The target is a helix-turn-helix transcriptional regulator from Erysipelotrichaceae.

Target sequence: MTQQKGGYMKVDVDKLNEEIQKKEWSINELAKHSGVDKSTISRLLNGRSCSVATAQSLVSALGISSKKAGSIFFGN

Starting nanobody, numbered sequentially along the chain: QLQLVESGGGLVQAGGSMRLSCAASGTIRFYSFGWHRQAPGKQRELVAKIAGSRTKYDDSVKGRFTISRDNTKNTVYLQMNSLKVEDTAVYYCAARYFLGDGLEYWGQGTQVTVSS

Backbone model:
Amino acid sequence: MTQQKGGYMKVDVDKLNEEIQKKEWSINELAKHSGVDKSTISRLLNGRSCSVATAQSLVSALGISSKKAGSIFFGN
Amino acid sequence: QLQLVESGGGLVQAGGSMRLSCAASGTIRFYSFGWHRQAPGKQRELVAKIAGSRTKYDDSVKGRFTISRDNTKNTVYLQMNSLKVEDTAVYYCAARYFLGDGLEYWGQGTQVTVSS
């Protein structure tokens, strides 16, 4: 059995929602700017973890500083 | 579907204060909210909006009105201070769901009447 390499990140959904809401984007606009599909975004807002790559894509699209990003997406 | 019910309107003298409430039928966690108003014979206009912690106000109410939200009570508020006769209108609460692709939900409105 192949184990997944690389980390999964826990998500502080309330902090992520705050950054999304401040952009005043629709889910389509966030998906377009981040390259993360809408279903993945929806699952994150419902409490699912995400890959490091997904977290990086959302951080980049939302313009989140690296310090703030660590408070939103964190390892366990 | 999210249902919104406004309350707190009524008659107030100019210079007075009033707080409107918008109670939602469910969690408001992923919604943004706006207060709109419509005076007789006029178009409905946005007064204040809140998206997360970010707020924005129409110039005519800046410094006098404050929008806020309490997610634990599923309620949005409009604190109106230094009221003027021109603030007389029906006030509507509107919500937009981030995951709902532009759908808006509206309350029935509450009348605010400012007397001189």

Every structure, gain, loss and neutral result described here is computed rather than measured.

## Step 1: positions 29, 97 and 98

The binder's Arg29 changes to Lys, Tyr97 to Ser and Phe98 to Ile. Arg29 forms a salt bridge with target Asp14, Tyr97 has no stable contact, and Phe98 rests against target Ile20, Trp25, Ser26, Ile27, Leu30 and Leu45.

The variant far outperforms the start in silico and becomes the reference for further mutations. Lys29 keeps the salt bridge, and its backbone hydrogen-bonds to target Gln21 in place of binder Phe30's. Ile98 packs against target Ile20 and forms a main-chain hydrogen bond with target Ile27. The smaller side chain may let the backbones meet, though no mutation is tested alone.

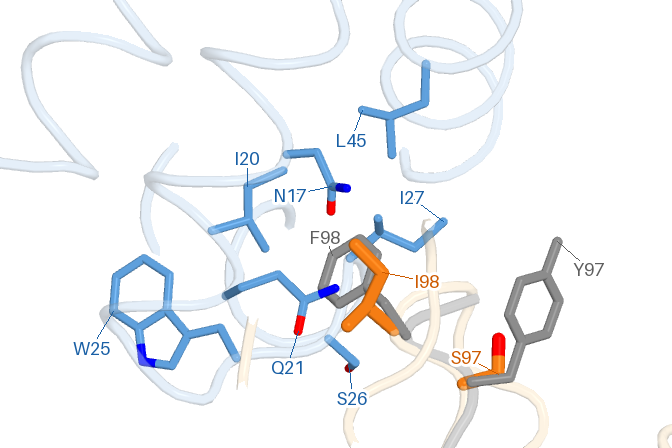
Phe98 to Ile and Tyr97 to Ser with target Ile20 and Ile27, showing old side chains in gray, new ones in orange and target residues in blue. In every panel, a dashed line is a polar contact in that particular model; the text goes by what most predictions agree on, which may be fewer bonds.

## Step 2: positions 29, 51 and 98

Lys29 to Arg and Ile98 to Phe restore the original neighbors of target Asp14 and Ile20, while Ala51 to Val enlarges a residue touching target Gln21.

This combination greatly underperforms, and its placement on the target is uncertain. Crowding by valine or phenylalanine is one possible cause.

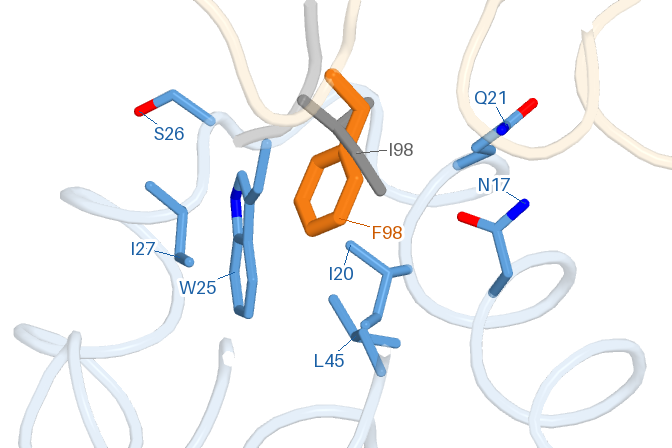
Ile98 to Phe, with target Ile20, Trp25 and Ile27.

## Step 3: positions 51, 52 and 100

Ala51 goes to Ser, Gly52 to His and Gly100 to Thr. Ala51 lies against target Gln21, Gly52 grazes target Glu18 and Gln21, and Gly100 grazes target Ser26 and Asn28.

In silico, the design underperforms by a wide margin. Ser51 and His52 add hydrogen bonds to the target helix, but binder Lys29, Arg54 and Lys56 lose polar links to target Gln21, Lys22 and Glu24, respectively. The new contacts seem to displace more useful ones.

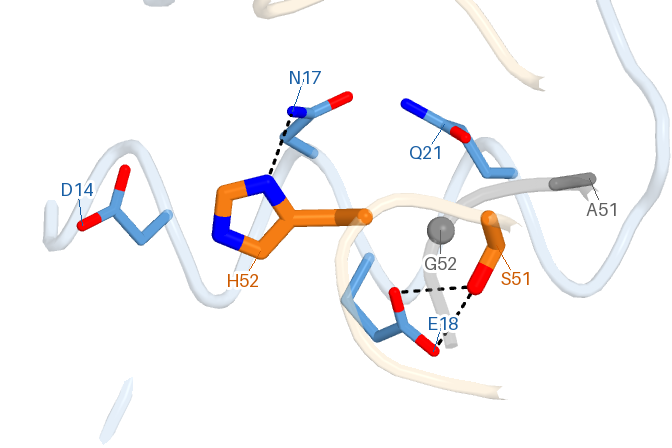
Gly52 to His and Ala51 to Ser beside target Asp14, Asn17, Glu18 and Gln21.

## Step 4: positions 30 and 97

Phe30 to Tyr adds a hydroxyl to a ring nestled against target Val13, Asn17 and Leu45. Ser97 to Met alters a residue with no lasting contact.

The pair falls far below the reference, with no reliable binding geometry. The hydroxyl may suit this largely nonpolar patch poorly, but methionine could also contribute.

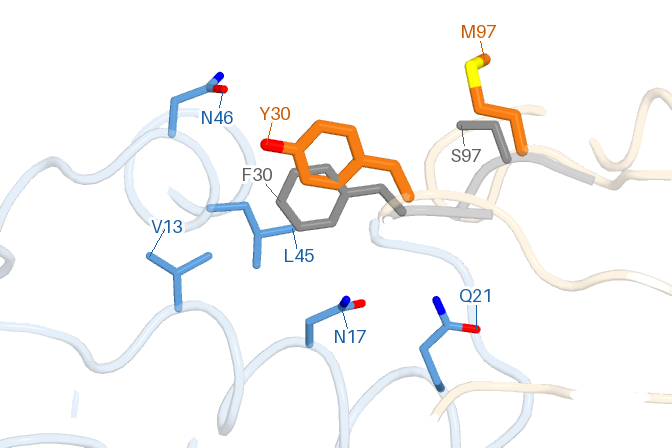
Phe30 to Tyr and Ser97 to Met, overlaid on the reference pose with target Val13, Asn17 and Leu45.

## Step 5: positions 32, 51 and 100

The mutations are Ser32 to Asn, Ala51 to Gly and Gly100 to Ile. Ser32 brushes target Gln21, Ala51 packs against it, and Gly100 skims target Ser26 and Asn28.

Together they underperform heavily. Asn32 now leans on Gln21, but Gly51 hardly reaches it, Ile100 finds no steady partner, and binder Phe30 leaves target Val13. Lost nonpolar packing may outweigh the gains.

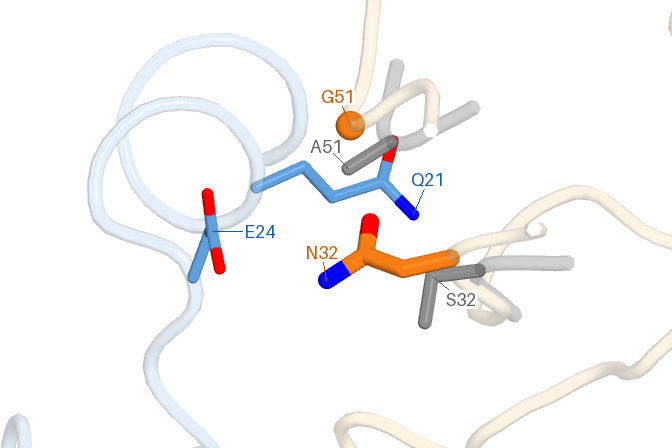
Ala51 to Gly and Ser32 to Asn, with target Gln21 and Glu24.

## Step 6: positions 32 and 56

Ser32 to Ile replaces a light contact with target Gln21, and Lys56 to Glu reverses a charge paired with target Glu24.

The variant outperforms the reference in silico, and both mutations carry forward. Ile32 packs against Gln21 and Glu24, and binder Lys49 gains packing on Glu24 too. Glu56 leaves two negative charges close together, so the improved packing probably compensates for some repulsion.

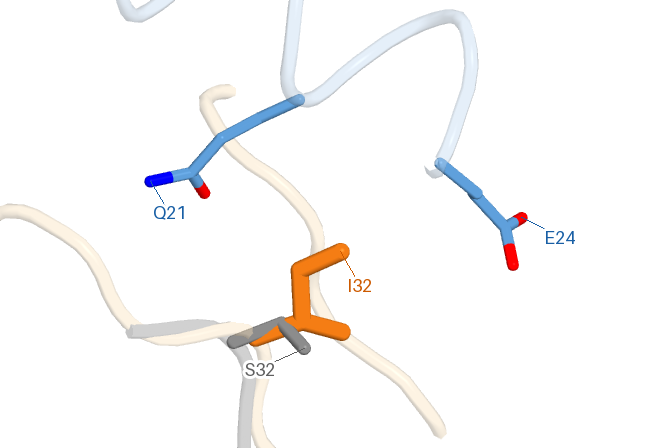
Ser32 to Ile beside target Gln21 and Glu24.

## Step 7: positions 32, 54 and 98

Ile32 changes to Arg, Arg54 to Asn and Ile98 to Gln. The isoleucines together cover target Ile20, Gln21 and Glu24, while Arg54 pairs with Glu24 and hydrogen-bonds to the backbone of target Lys22.

The result greatly underperforms the new reference. Arg32 and Gln98 gain hydrogen bonds, but Asn54 merely rests on Lys22. The added bonds may not repay the lost salt bridge and the cost of removing water from polar groups.

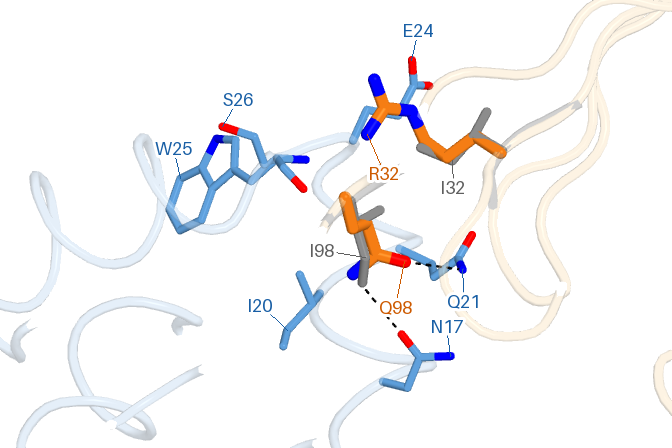
Ile98 to Gln and Ile32 to Arg, with target Asn17, Gln21, Glu24 and Trp25.

## Step 8: positions 30, 31 and 54

Phe30 to Leu alters the contact with target Val13, Asn17 and Leu45. It comes with Tyr31 to Val, at the edge of target Gln21, and Arg54 to His, at the bridge to target Glu24.

Computed performance drops sharply, and no dependable pose emerges. Leucine offers less surface and histidine is mostly uncharged, either of which could matter.

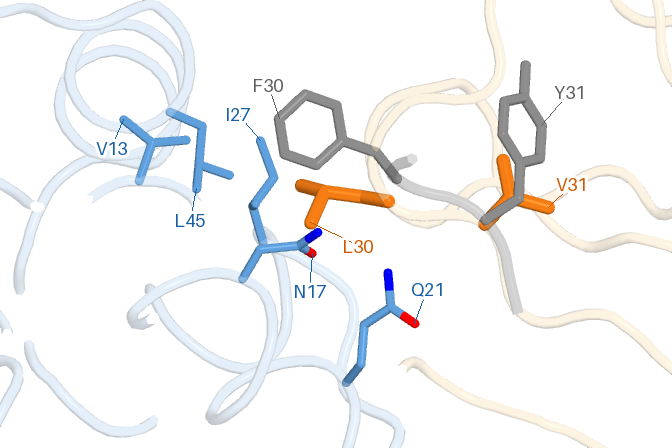
Phe30 to Leu and Tyr31 to Val, overlaid on the reference pose near target Val13, Gln21 and Leu45.

## Step 9: positions 30 and 54

Phe30 to Tyr revisits the patch around target Val13, and Arg54 to Tyr replaces the partner of target Lys22 and Glu24.

This design also underperforms severely. Tyr30 hydrogen-bonds to the backbone of target Leu45 but loses Val13, while Tyr54 lies against Lys22 without arginine's polar bonds. Either exchange could explain the decline.

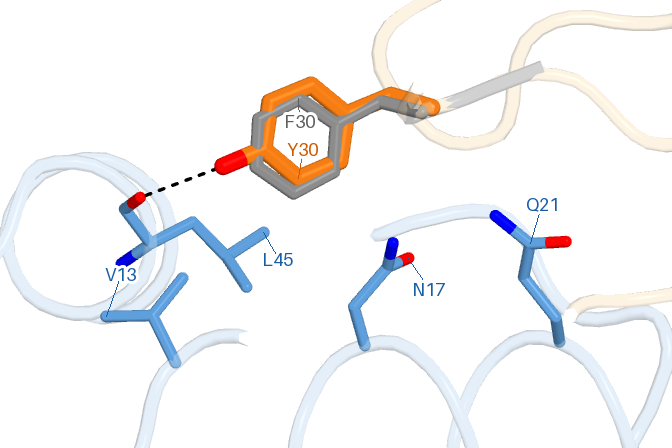
Phe30 to Tyr, with target Val13, Asn17 and Leu45.

## Step 10: positions 52 and 98

Gly52 goes to Arg and Ile98 to Met. The glycine backbone hydrogen-bonds to target Gln21, and Ile98 touches target Ile20, Gln21 and Ile27.

The reference far outperforms this variant, which cannot be placed with confidence. As with histidine earlier, a large residue at binder position 52 may crowd the helix.

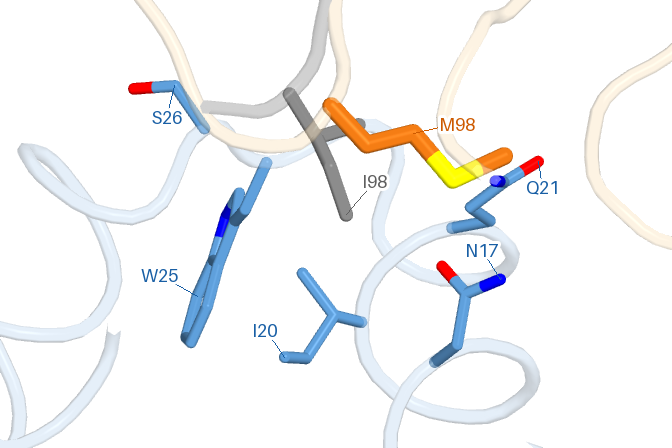
Ile98 to Met, overlaid on the reference pose near target Ile20 and Gln21.

## Step 11: positions 29 and 32

Lys29 to His replaces the salt-bridge partner of target Asp14, and Ile32 to Tyr enlarges the residue covering target Gln21 and Glu24.

The variant performs about level with the reference in silico and is not adopted. His29 hydrogen-bonds to target Asp14 and Asn17 and retains the backbone bonds. Tyr32 preserves the packing and bonds to the backbone of Glu24. Both seem to fill their predecessors' roles, although opposing effects could cancel.

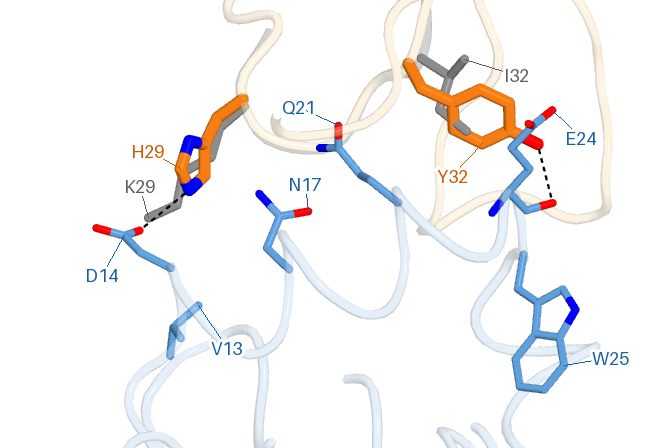
Lys29 to His and Ile32 to Tyr, with target Asp14, Asn17, Gln21 and Glu24.

## Step 12: positions 53, 56 and 99

Ser53 changes to Leu, Glu56 to Arg and Leu99 to Gly. Ser53 hydrogen-bonds to target Glu18, Glu56 sits near target Glu24, and Leu99 covers target Ile27.

The trio strongly underperforms, leaving the pose unresolved. Losing the serine hydroxyl and Leu99's packing plausibly outweighs any relief of charge repulsion.

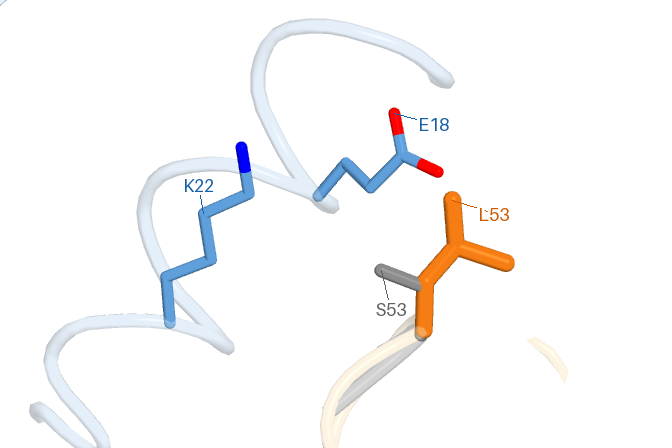
Ser53 to Leu beside target Glu18 and Lys22.

## Step 13: positions 54 and 98

Arg54 to Phe removes a charge facing target Glu24, and Ile98 to Val trims the side chain on target Ile20 and Gln21.

A large computed loss follows, without a trustworthy pose. It fits a need for arginine at binder position 54, though valine's share is unknown.

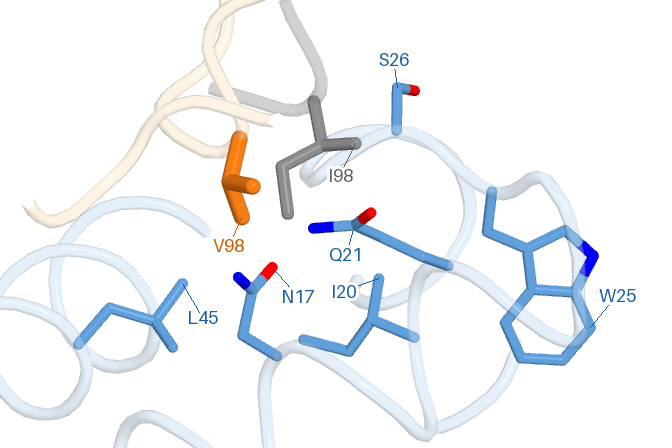
Ile98 to Val, with target Ile20, Gln21 and Trp25.

## Step 14: positions 31, 32 and 101

Tyr31 goes to Gly, Ile32 to Phe and Asp101 to Ser. Ile32 sits on target Gln21 and Glu24, while Tyr31 and Asp101 only brush target Gln21 and Asn28, respectively.

The variant greatly underperforms and has no convincing placement. Since an aromatic residue at position 32 is tolerated in step 11, the cause may lie elsewhere, perhaps in glycine loosening the binder's loop.

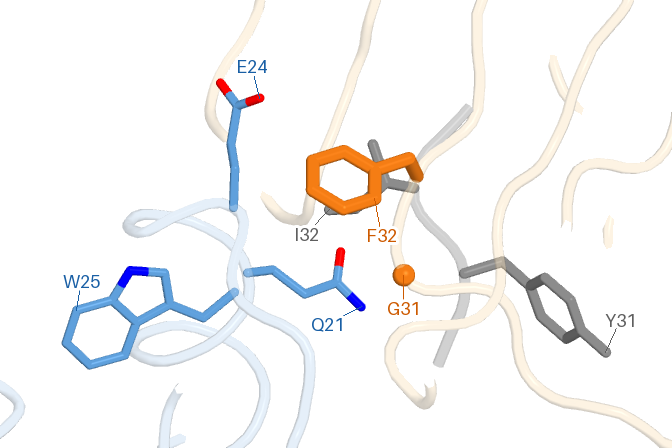
Ile32 to Phe and Tyr31 to Gly, overlaid on the reference pose near target Gln21 and Glu24.

## Step 15: positions 29, 98 and 99

Lys29 to Ser, Ile98 to Tyr and Leu99 to Ile alter side chains that meet target Asp14, Ile20 and Ile27, respectively.

In silico, this set trails the reference by far, and its contacts are uncertain. Serine cannot form the salt bridge, and tyrosine may be too bulky for the backbone pairing with Ile27.

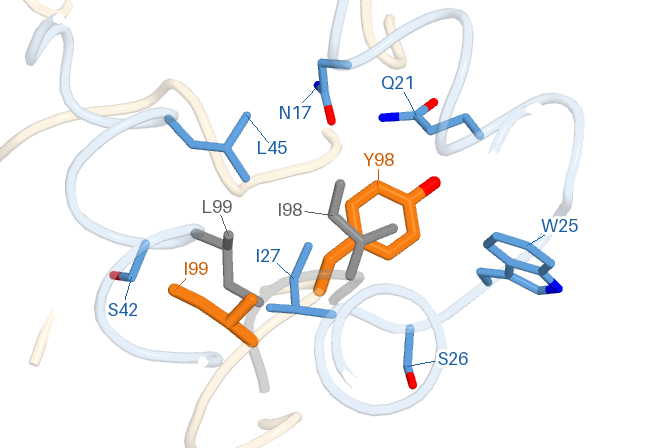
Ile98 to Tyr and Leu99 to Ile, with target Trp25, Ile27 and Leu45.

## Step 16: positions 30, 54 and 56

Phe30 to Met replaces the ring on target Val13, Asn17 and Leu45. Arg54 to His and Glu56 to Ile remove an attracting and a repelling charge near target Glu24.

The design underperforms substantially. Met30 misses Val13, His54 and Ile56 scarcely reach Glu24, and binder Ile98 loses target Ile20, suggesting a loosening across the interface.

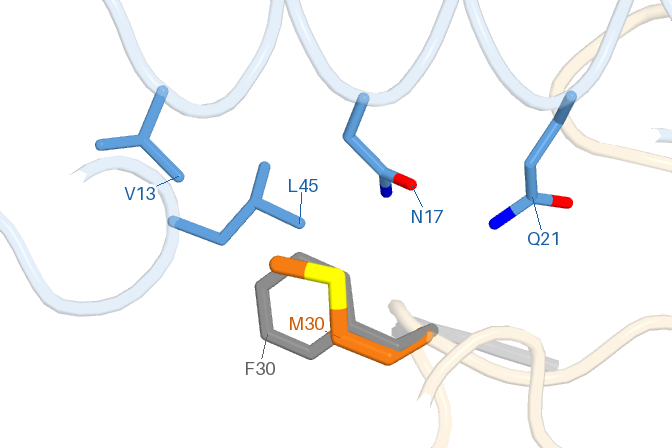
Phe30 to Met beside target Val13, Asn17 and Leu45.

## Step 17: positions 32 and 99

Ile32 to Val shortens the side chain on target Gln21 and Glu24, and Leu99 to Ile reshapes the one on target Ile27.

These conservative mutations underperform by a large margin. Ile99 still meets Ile27, but Val32 only grazes Gln21, and binder Lys49 loses its packing on Glu24. Reduced reach at position 32 is the likelier cause.

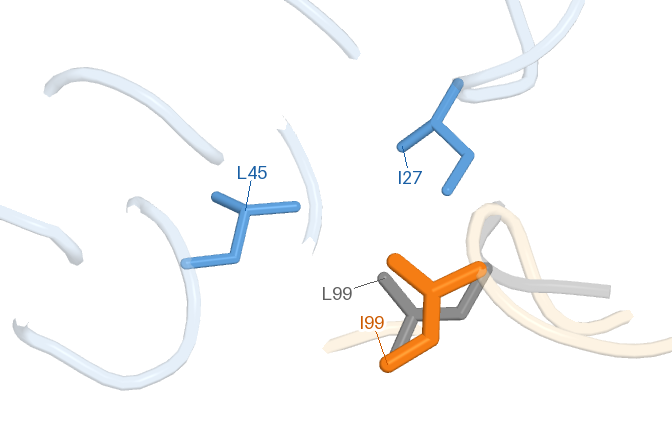
Leu99 to Ile, with target Ile27 and Leu45.

## Step 18: positions 32 and 98

Ile32 changes to Glu and Ile98 to Tyr. Both isoleucines touch target Gln21, with target Glu24 beside the first and target Ile20 beside the second.

The reference far outperforms the pair, for which no clear pose is predicted. Repulsion from Glu24 and crowding by tyrosine are both plausible.

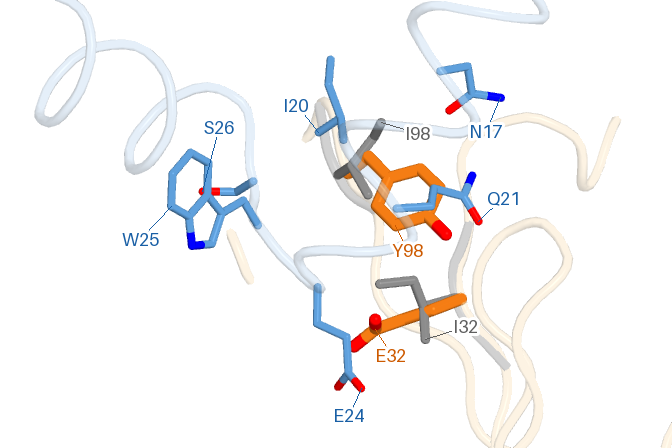
Ile98 to Tyr and Ile32 to Glu, overlaid on the reference pose near target Ile20, Gln21 and Glu24.

## Step 19: positions 29, 30 and 49

Lys29 goes to Tyr, Phe30 to Leu and Lys49 to Arg. The lysines form salt bridges with target Asp14 and Glu24, respectively, and Phe30 covers target Val13, Asn17 and Leu45.

The variant greatly underperforms in silico. With its placement unreliable, contacts cannot explain the loss.

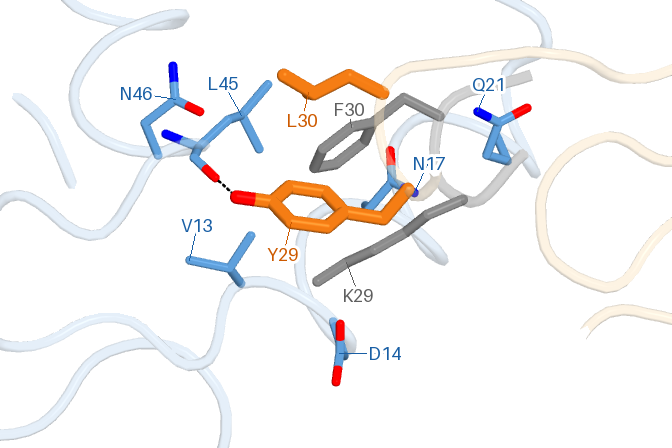
Lys29 to Tyr and Phe30 to Leu, with target Val13, Asp14, Asn17 and Leu45.

## What the predictions favor

The best design is the reference from step 6, which far outperforms the start in silico and has a confidently predicted interface. It carries Arg29 to Lys, Ser32 to Ile, Lys56 to Glu, Tyr97 to Ser and Phe98 to Ile.

Final sequence: QLQLVESGGGLVQAGGSMRLSCAASGTIKFYIFGWHRQAPGKQRELVAKIAGSRTEYDDSVKGRFTISRDNTKNTVYLQMNSLKVEDTAVYYCAARSILGDGLEYWGQGTQVTVSS

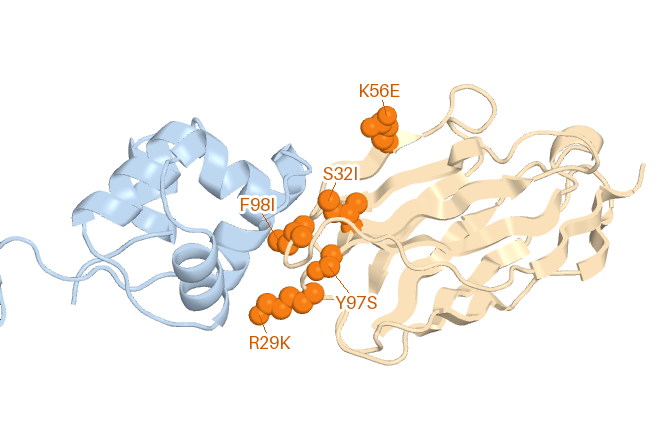
The final complex, with the target pale blue, the binder pale orange and side chains that differ from the start as orange spheres.

The predictions favor polar partners for the target's acidic residues: binder Lys29 for Asp14, Ser53 for Glu18, and Lys49 and Arg54 for Glu24. They also favor closely fitted nonpolar side chains: Phe30 on target Val13 and Leu45, Ile32 across target Gln21 and Glu24, Leu99 on target Ile27, and Ile98 on target Ile20, with its backbone bonded to Ile27. Histidine at binder position 29 and tyrosine at 32 are tolerated together.

Designs fare worse in silico when they replace binder Phe30, Ala51, Arg54 or Ile98, enlarge Gly52, or put a shorter or charged residue at 32. Because mutations come in groups, these preferences are inferences. Overall, the predictions argue against adding hydrogen bonds at the expense of existing packing and salt bridges.